# Side-chain substitutions in a minibinder against a Nudix hydrolase

Target, a Nudix hydrolase domain-containing protein from Alphaproteobacteria: MRVFHKAYVYLTCGSRLLVFEEPDNPAIGLQVPGGTVDPGESYLIAAHREFTEETGLRLHCALTPFFDEDFVVGPKSPNLAGSGEPERPVRGSHRRRMYHARLPRVPAEEWEHFEMTPSFGGDPIRFRLFWLDLSAPRAMDPGNFYAGFGAPLAALRSRLAQELG

Starting binder, 83 residues: MALMFTYKSKKDGYNYSIYADLDQEGIIKVLVIRAAKSIFDPVAGIYKHEDEETSKIEIPKEKVKNMTEEELIEYIRKKVEAR

Modelled complex:
Amino acid sequence: MRVFHKAYVYLTCGSRLLVFEEPDNPAIGLQVPGGTVDPGESYLIAAHREFTEETGLRLHCALTPFFDEDFVVGPKSPNLAGSGEPERPVRGSHRRRMYHARLPRVPAEEWEHFEMTPSFGGDPIRFRLFWLDLSAPRAMDPGNFYAGFGAPLAALRSRLAQELG
Amino acid sequence: MALMFTYKSKKDGYNYSIYADLDQEGIIKVLVIRAAKSIFDPVAGIYKHEDEETSKIEIPKEKVKNMTEEELIEYIRKKVEAR
Repeated sequence: MRVFHKAYVYLTCGSRLLVFEEPDNPAIGLQVPGGTVDPGESYLIAAHREFTEETGLRLHCALTPFFDEDFVVGPKSPNLAGSGEPERPVRGSHRRRMYHARLPRVPAEEWEHFEMTPSFGGDPIRFRLFWLDLSAPRAMDPGNFYAGFGAPLAALRSRLAQELG
Repeated sequence: MALMFTYKSKKDGYNYSIYADLDQEGIIKVLVIRAAKSIFDPVAGIYKHEDEETSKIEIPKEKVKNMTEEELIEYIRKKVEAR
């Protein structure tokens, strides 16, 4: 089975999490910035690179690892790719490292950003970025999240409850 | 642990954001983000930017083992600018 190293950033401001979705493909569901670690790249470097590429923002704050998992995409896993596109998510074992970062205030309530070089190829992808309150019903249903990205949220909520800053 | 800093290059006028991962064995892995326009939001602690380009460099830890943080920043900046 192929192994992919993946790094993701769960960016919070208060009780809100930065997420994105694809307005042109809403069936994908809620996503979190991140992606595949390139050859010779560390997880931390990949986290910063992917975050900037997908959001248009550059973080000037610490990224703290808070959740690791192996996420397996097998033969029976749903393929959300369009016709003629590479599999989405790509089949294999996804070795994931999730980072938490915090902002003192949101830089914008919502914005769009284009991923000009999608990892699976093809035309640029339009992302809509926005903040999701972790107490909202939409955040409480893991099924609303693409590729199991809801799984770290219990740990994230625990981190927020413990932190005073 | 990341060492993070920014500067505006006098050579090309672009804004640079540098992220150096100090936790890897033997090597410092460096992400370089160059952007034509960067707006810093000091309250949010974040940069908004346009027309970014990324690249990567590596620095053997042995070459910089006795440097202070300030010296390491200047070393990295010079290495990026020499490209």

The site centres on a target helix that presents Leu44, Ile45, His48, Arg49 and Thr52. The loop before it supplies Asp38, Gly40, Glu41 and Ser42, and the loop after it, from Gly56 to Cys61, offers exposed backbone and the long side chain of Arg58. A further target loop adds Arg105 and Pro107. The binder covers this surface mainly with β-strands.

Every structure and binding outcome described here is computed from models of the complex, and none is measured. Each mutant carries one substitution and is compared with the running best, which at first is the starting binder.

## The periphery of the interface

The first mutant has arginine in place of Gln24, a binder loop residue that rests against target Ser42. This substitution is expected to weaken binding greatly. No reliable model of the complex emerges, so the arginine's contacts are unknown. A longer, positively charged side chain may be hard to accommodate near the start of the target helix.

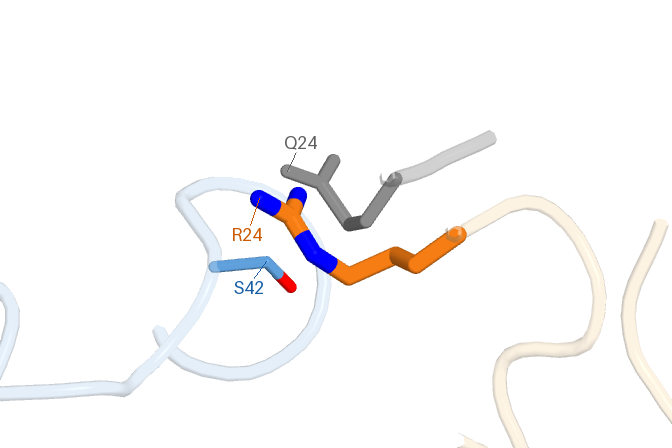
Arginine (orange) in place of binder Gln24 (gray), with target Ser42 in blue. Here and below, any dashes link polar atoms that lie close in one sampled model; the text follows the consensus of the predictions, so the two can differ.

Valine in place of Met1 alters the binder's N-terminus, which only grazes target Leu44. Bearing this substitution, the binder is predicted to bind with about the same strength. Valine is just as loosely engaged with Leu44, which probably explains the tolerance. A hydrogen bond appears elsewhere, between binder His49 and target Arg58, but the substitution is not carried forward.

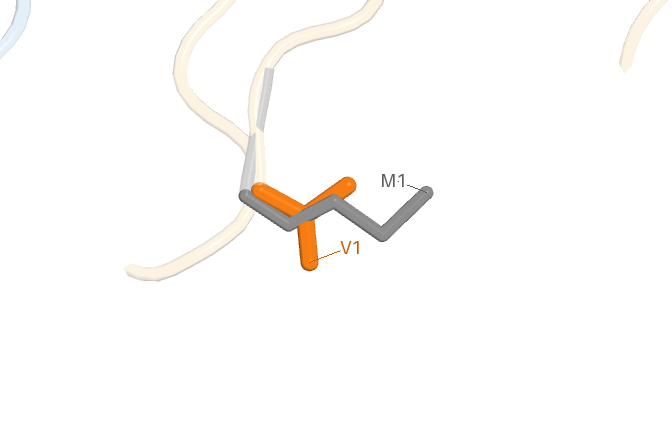
Valine in place of binder Met1, with no target residue near enough to be drawn.

Isoleucine in place of Lys48 changes a residue on the binder's fourth strand that lies against target Pro107 and hydrogen bonds to its backbone. The computed effect is to leave binding much as it is, and lysine stays. Isoleucine gives up both contacts and merely brushes target Gly56 and Leu57, suggesting that the lysine's link to Pro107 contributes little.

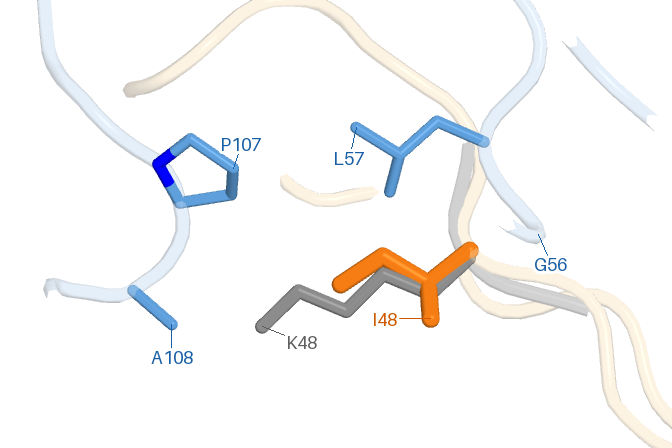
Isoleucine in place of binder Lys48, with target Gly56, Leu57, Pro107 and Ala108.

## The second and third strands

Serine in place of Val30 puts a small polar group on the binder's third strand, where valine has only marginal contact with target Ile45. With serine present, predicted binding falls steeply. The mutant cannot be placed on the target with confidence, and so light a contact hardly accounts for that. Valine favors β-strands and packs well in protein cores, so its role may be to support the binder's own fold.

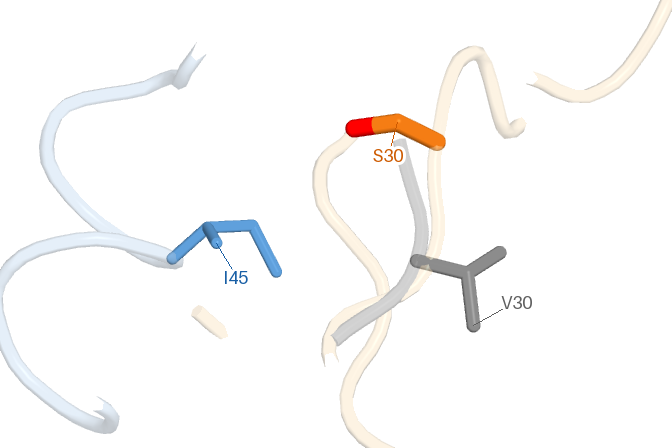
Serine in place of binder Val30, laid onto the earlier design's pose beside target Ile45.

Next along the strand comes methionine in place of Leu31, whose side chain nestles among Ile45, His48 and Arg49 of the target helix. Methionine is expected to weaken binding severely. The modelled complex is too uncertain to assign new contacts. Since both residues are hydrophobic, the likely difference is shape: branched leucine may fill this patch in a way that a longer, more flexible chain cannot.

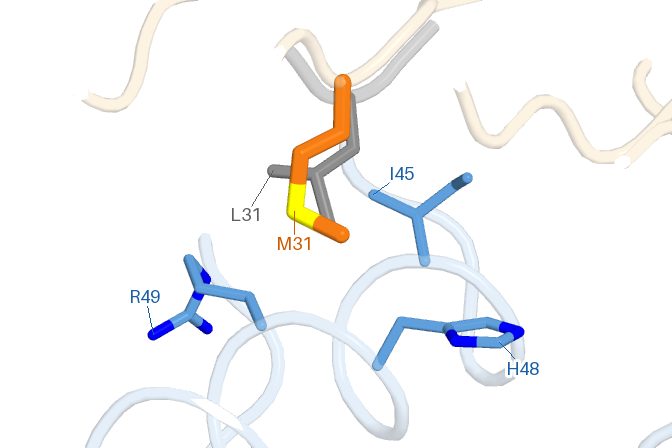
Methionine in place of binder Leu31, with target Ile45, His48 and Arg49.

Glutamine in place of Ser17 lengthens a second-strand side chain that touches target Arg58 and hydrogen bonds to it. Bearing glutamine, the binder is predicted to hold the target far less strongly. It has no well-defined bound position. Glutamine can also form hydrogen bonds, so the trouble is plausibly a lack of room beside the arginine.

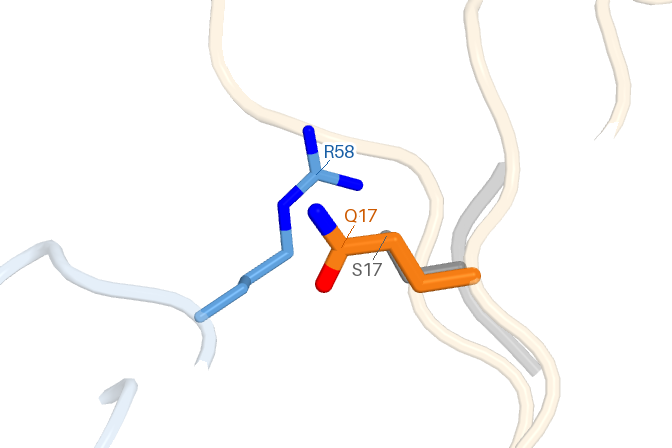
Glutamine in place of binder Ser17, laid onto the earlier design's pose beside target Arg58.

Tyrosine in place of Ser17 keeps a hydroxyl at this contact with target Arg58 but mounts it on a large ring. What this does to modelled binding is weaken it greatly. Again there is no dependable structure to inspect. Aromatic rings often stack well on arginine, but the result is consistent with a position too cramped for one.

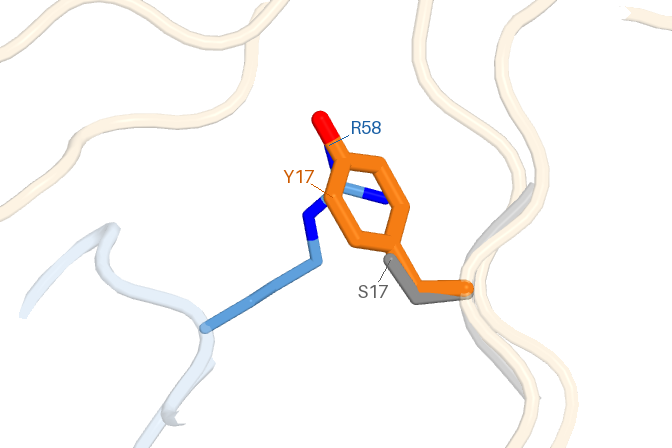
Tyrosine in place of binder Ser17, superimposed on the earlier design's pose with target Arg58.

## The fifth strand and the binder's loops

Tryptophan in place of Glu52 brings an aromatic group to the binder's fifth strand, where glutamate scarcely reaches target Thr52 and His113. With tryptophan there, predicted binding stays roughly level, and the starting binder remains the running best. The ring settles against target Thr52 and Glu53. Any benefit from that packing may be offset by the cost of fitting so bulky a group.

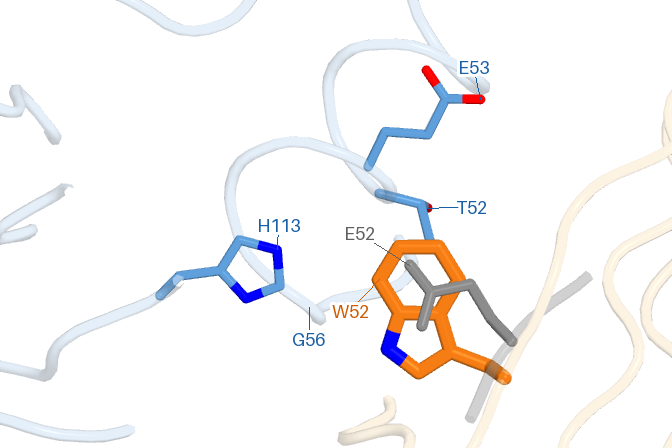
Tryptophan in place of binder Glu52, with target Thr52, Glu53, Gly56 and His113.

Glutamate in place of Val43 adds a negative charge to a binder loop where valine leans on target Arg105. The substitution is expected to improve binding, and this mutant becomes the running best. In its model the glutamate only skims target Pro104 and Arg105, so direct contact does not explain the gain, though longer-range attraction to the arginine might. Elsewhere, binder Gln24 gains a hydrogen bond to the backbone of target Gly40, and binder Glu52 gains one to target His113. Binder Lys29 moves its hydrogen bond from the backbone of target Gly40 to that of Pro39.

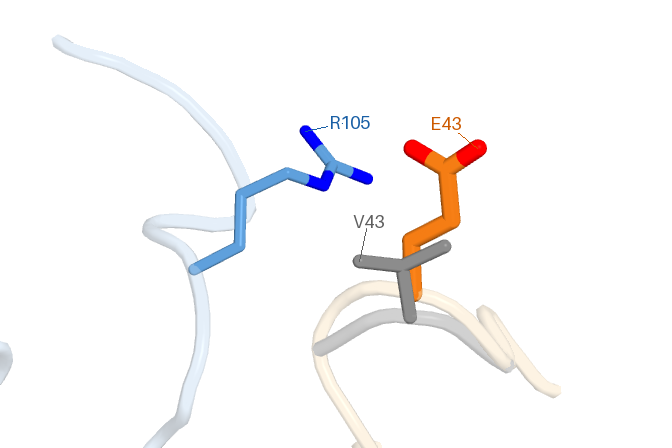
Glutamate in place of binder Val43, with target Arg105.

Histidine in place of Gln24 replaces a side chain that now both touches target Ser42 and bonds to the Gly40 backbone. Bearing histidine, the binder is computed to bind less strongly. The ring keeps the Ser42 contact but loses the hydrogen bond. Binder Lys29 switches its bond back from target Pro39 to Gly40, while losing its packing against Gly40 and Glu41. Taken with the arginine mutant, this suggests that a neutral, flexible amide suits the position.

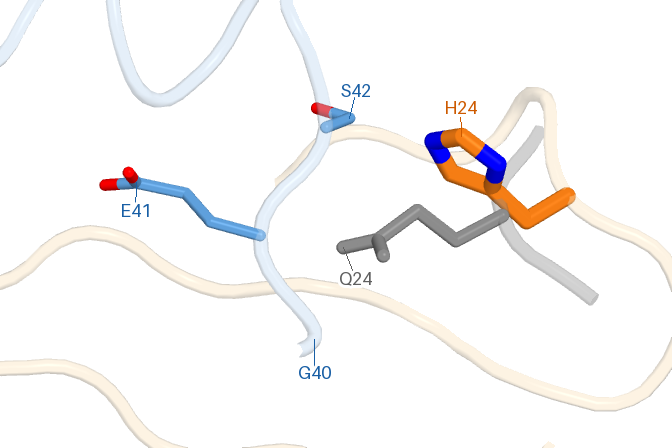
Histidine in place of binder Gln24, with target Gly40, Glu41 and Ser42.

## The target helix and the Arg58 loop

Phenylalanine in place of Tyr47 removes a hydroxyl from the binder's fourth strand. The tyrosine pairs backbone to backbone with target Arg58 and lies against both Arg58 and His60. The predicted effect is to weaken binding greatly. Phenylalanine preserves all these contacts, so they do not explain the result. Packing is lost elsewhere, between binder Phe40 and target His60 and between binder Thr54 and target Glu53, hinting that the hydroxyl helps seat the binder indirectly.

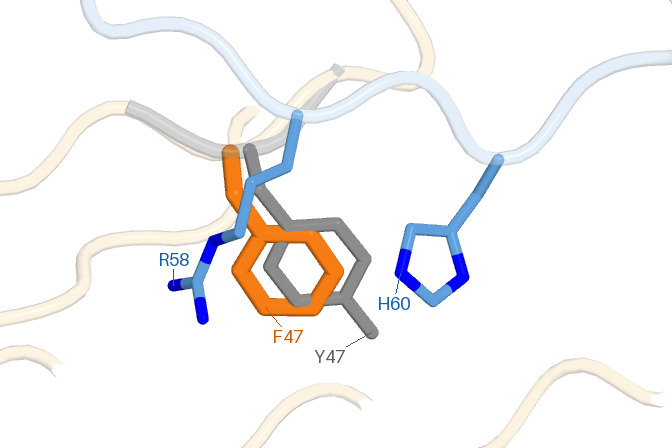
Phenylalanine in place of binder Tyr47, with target Arg58 and His60.

Valine in place of Leu31 shortens a side chain that, in the running best, presses on target His48 and Arg49. With valine in place, computed binding falls sharply. No trustworthy arrangement of the two proteins is found. Valine may be too short to reach the helix, and together with the methionine mutant it points to a need for leucine's particular shape.

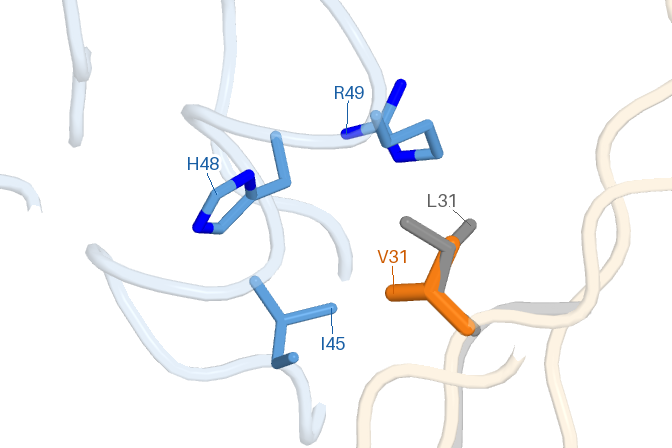
Valine in place of binder Leu31, laid onto the earlier design's pose with target Ile45, His48 and Arg49.

Isoleucine in place of Tyr19 removes a second-strand ring that currently touches target Leu44, Ile45 and His48 and hydrogen bonds to His48. Isoleucine is expected to improve binding, and it joins Glu43 in the running best. It fits against target His48 and Arg58. Binder Lys29 shifts its hydrogen bond from target Pro39 to Gly40 and meets Ser42, while binder Gln24 loses its bond to Gly40. A compact, strand-favoring side chain may let the sheet sit more comfortably on the helix.

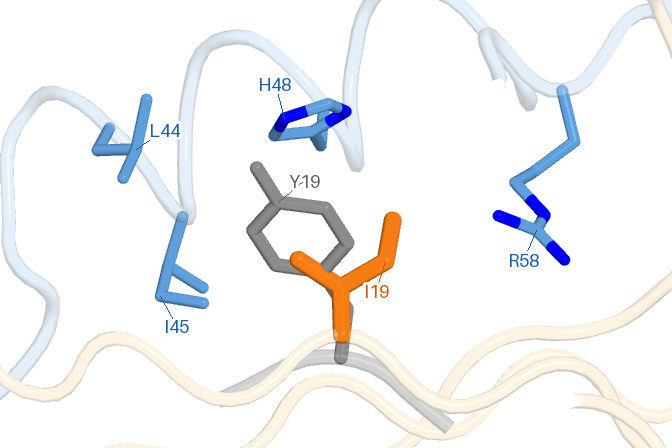
Isoleucine in place of binder Tyr19, with target Leu44, Ile45, His48 and Arg58.

Leucine in place of Ala2 enlarges a first-strand residue in faint contact with target Leu44. Bearing leucine, the binder is predicted to bind much less strongly. It shifts on the target, leaving the leucine just within reach of target Arg58. Binder Asp21 no longer packs against target Leu44, nor binder Lys29 against target Glu41 and Ser42. The extra bulk appears incompatible with the previous seating.

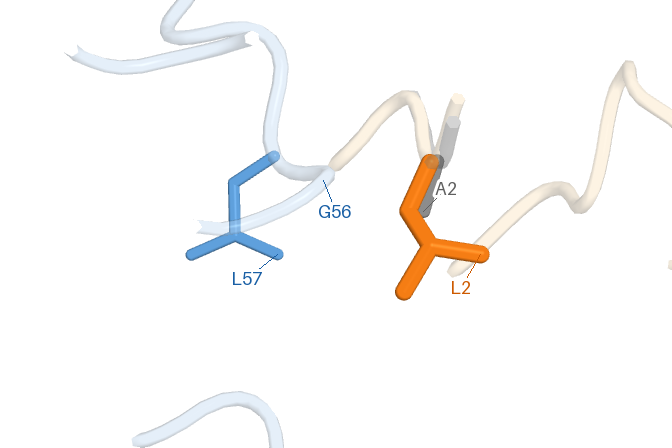
Leucine in place of binder Ala2, with the old binder laid onto the new pose beside target Gly56 and Leu57.

Glutamate in place of Ser17 offers an opposite charge to target Arg58, the serine's hydrogen-bond partner. What the substitution does to predicted binding is weaken it. Glutamate lies along Arg58 but hydrogen bonds to target His60 instead. Binder Ile33 loses its packing against target Thr52, and binder Lys48 its hold on target Pro107. All three replacements for serine are larger, which supports the inference that space is limiting.

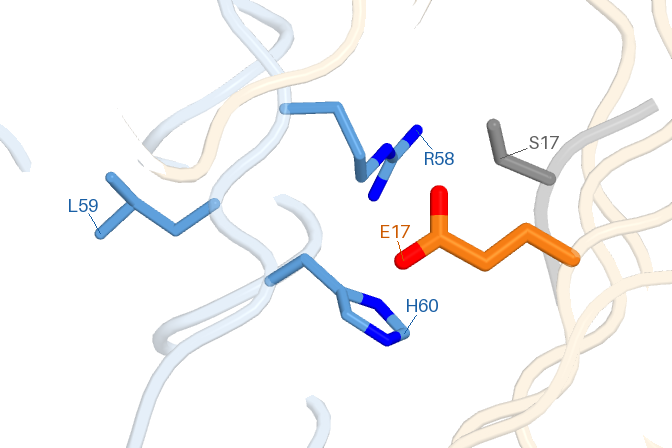
Glutamate in place of binder Ser17, with target Arg58, Leu59 and His60.

Methionine in place of Tyr47 puts a flexible chain where the ring rests on target Arg58. With methionine in place, modelled binding falls. The backbone hydrogen bond to Arg58 survives, but the packing against it does not. Binder Ile46 also loses contact with target Leu59, and binder Lys48 with target Pro107. Since phenylalanine also fares poorly, ring and hydroxyl together may be needed to position this strand.

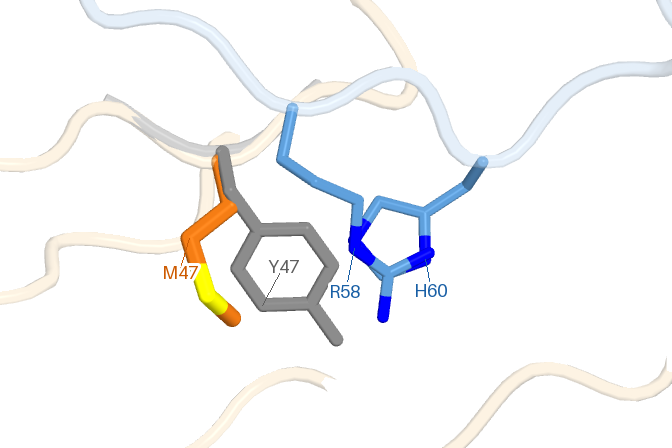
Methionine in place of binder Tyr47, with target Arg58 and His60.

## The two ends of the target helix

Phenylalanine in place of Glu52 removes a binder carboxylate that now hydrogen bonds to target His113. The substitution is expected to improve binding, and the running best takes on Phe52 alongside Ile19 and Glu43. The ring contacts target Thr52, Glu53, Gly56 and His113, and covering this patch probably outweighs the lost bond. Tryptophan gave no clear gain here, perhaps because it is larger, although it was also tested in a different background. Binder Ser17 loses its hydrogen bond to target Arg58, another sign that its size may matter more than that bond.

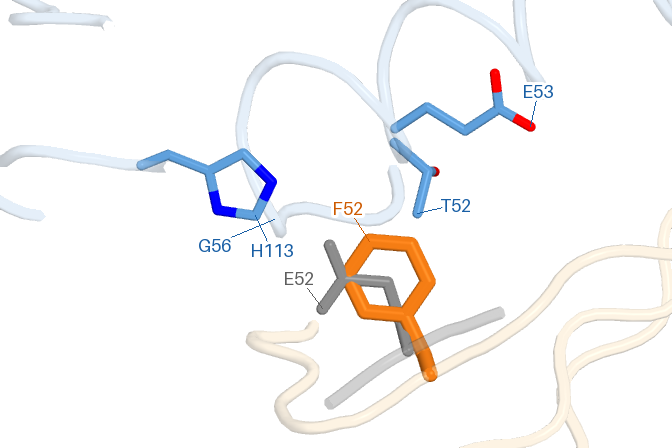
Phenylalanine in place of binder Glu52, with target Thr52, Glu53, Gly56 and His113.

Arginine in place of Lys29 conserves the charge of a third-strand residue that runs along target Gly40, Glu41 and Ser42 and bonds to the Gly40 backbone. Bearing arginine, the binder is predicted to bind with essentially unchanged strength, so lysine is retained. Arginine makes the same contacts, suggesting that either long, basic side chain can serve.

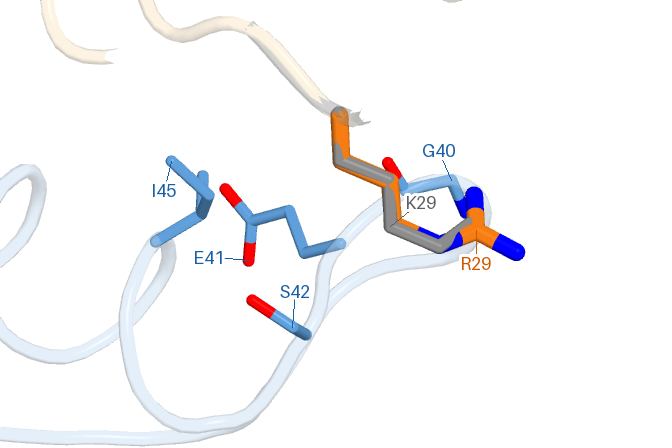
Arginine in place of binder Lys29, with target Gly40, Glu41, Ser42 and Ile45.

## The interface as a whole

The best design overall has isoleucine in place of Tyr19, glutamate in place of Val43 and phenylalanine in place of Glu52. It is predicted to bind far more strongly than the starting binder. Its interface is modelled with confidence and includes a salt bridge between binder Glu43 and target Arg105.

Its sequence: MALMFTYKSKKDGYNYSIIADLDQEGIIKVLVIRAAKSIFDPEAGIYKHEDFETSKIEIPKEKVKNMTEEELIEYIRKKVEAR

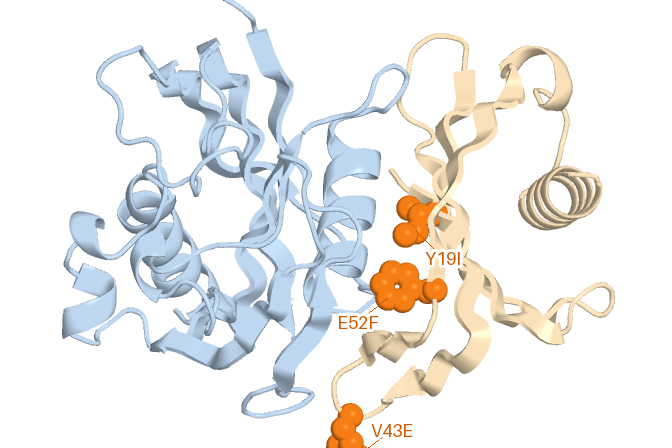
The whole final complex, with the target pale blue, the binder pale orange and the side chains that differ from the start as orange spheres.

The predictions favor a binder that meets the target helix with closely fitted hydrophobic side chains: isoleucine at 19, leucine at 31 and phenylalanine at 52. Along the following loop, binder Tyr47 and His49 pair with the backbone of target Arg58 and Gly56, and tyrosine is preferred at 47 over both alternatives tried. Around this centre, the models favor glutamate at binder position 43, glutamine at 24, and lysine or arginine at 29.

Other contacts appear in the final model but are untested by substitution. Binder Ile33 lies against target Thr52 and Arg58, and binder Ile46 sits among target Leu57, Leu59, Leu103 and Pro107. Binder Asp21 hydrogen bonds to target Ser42, and binder Lys56 forms salt bridges with target Asp38 and Glu41.

Binder positions 1 and 48 tolerate the changes tried. The predictions argue against enlarging binder Ser17 or Ala2, making Val30 small and polar, reshaping Leu31 or removing the hydroxyl of Tyr47, however modest those substitutions look in the sequence.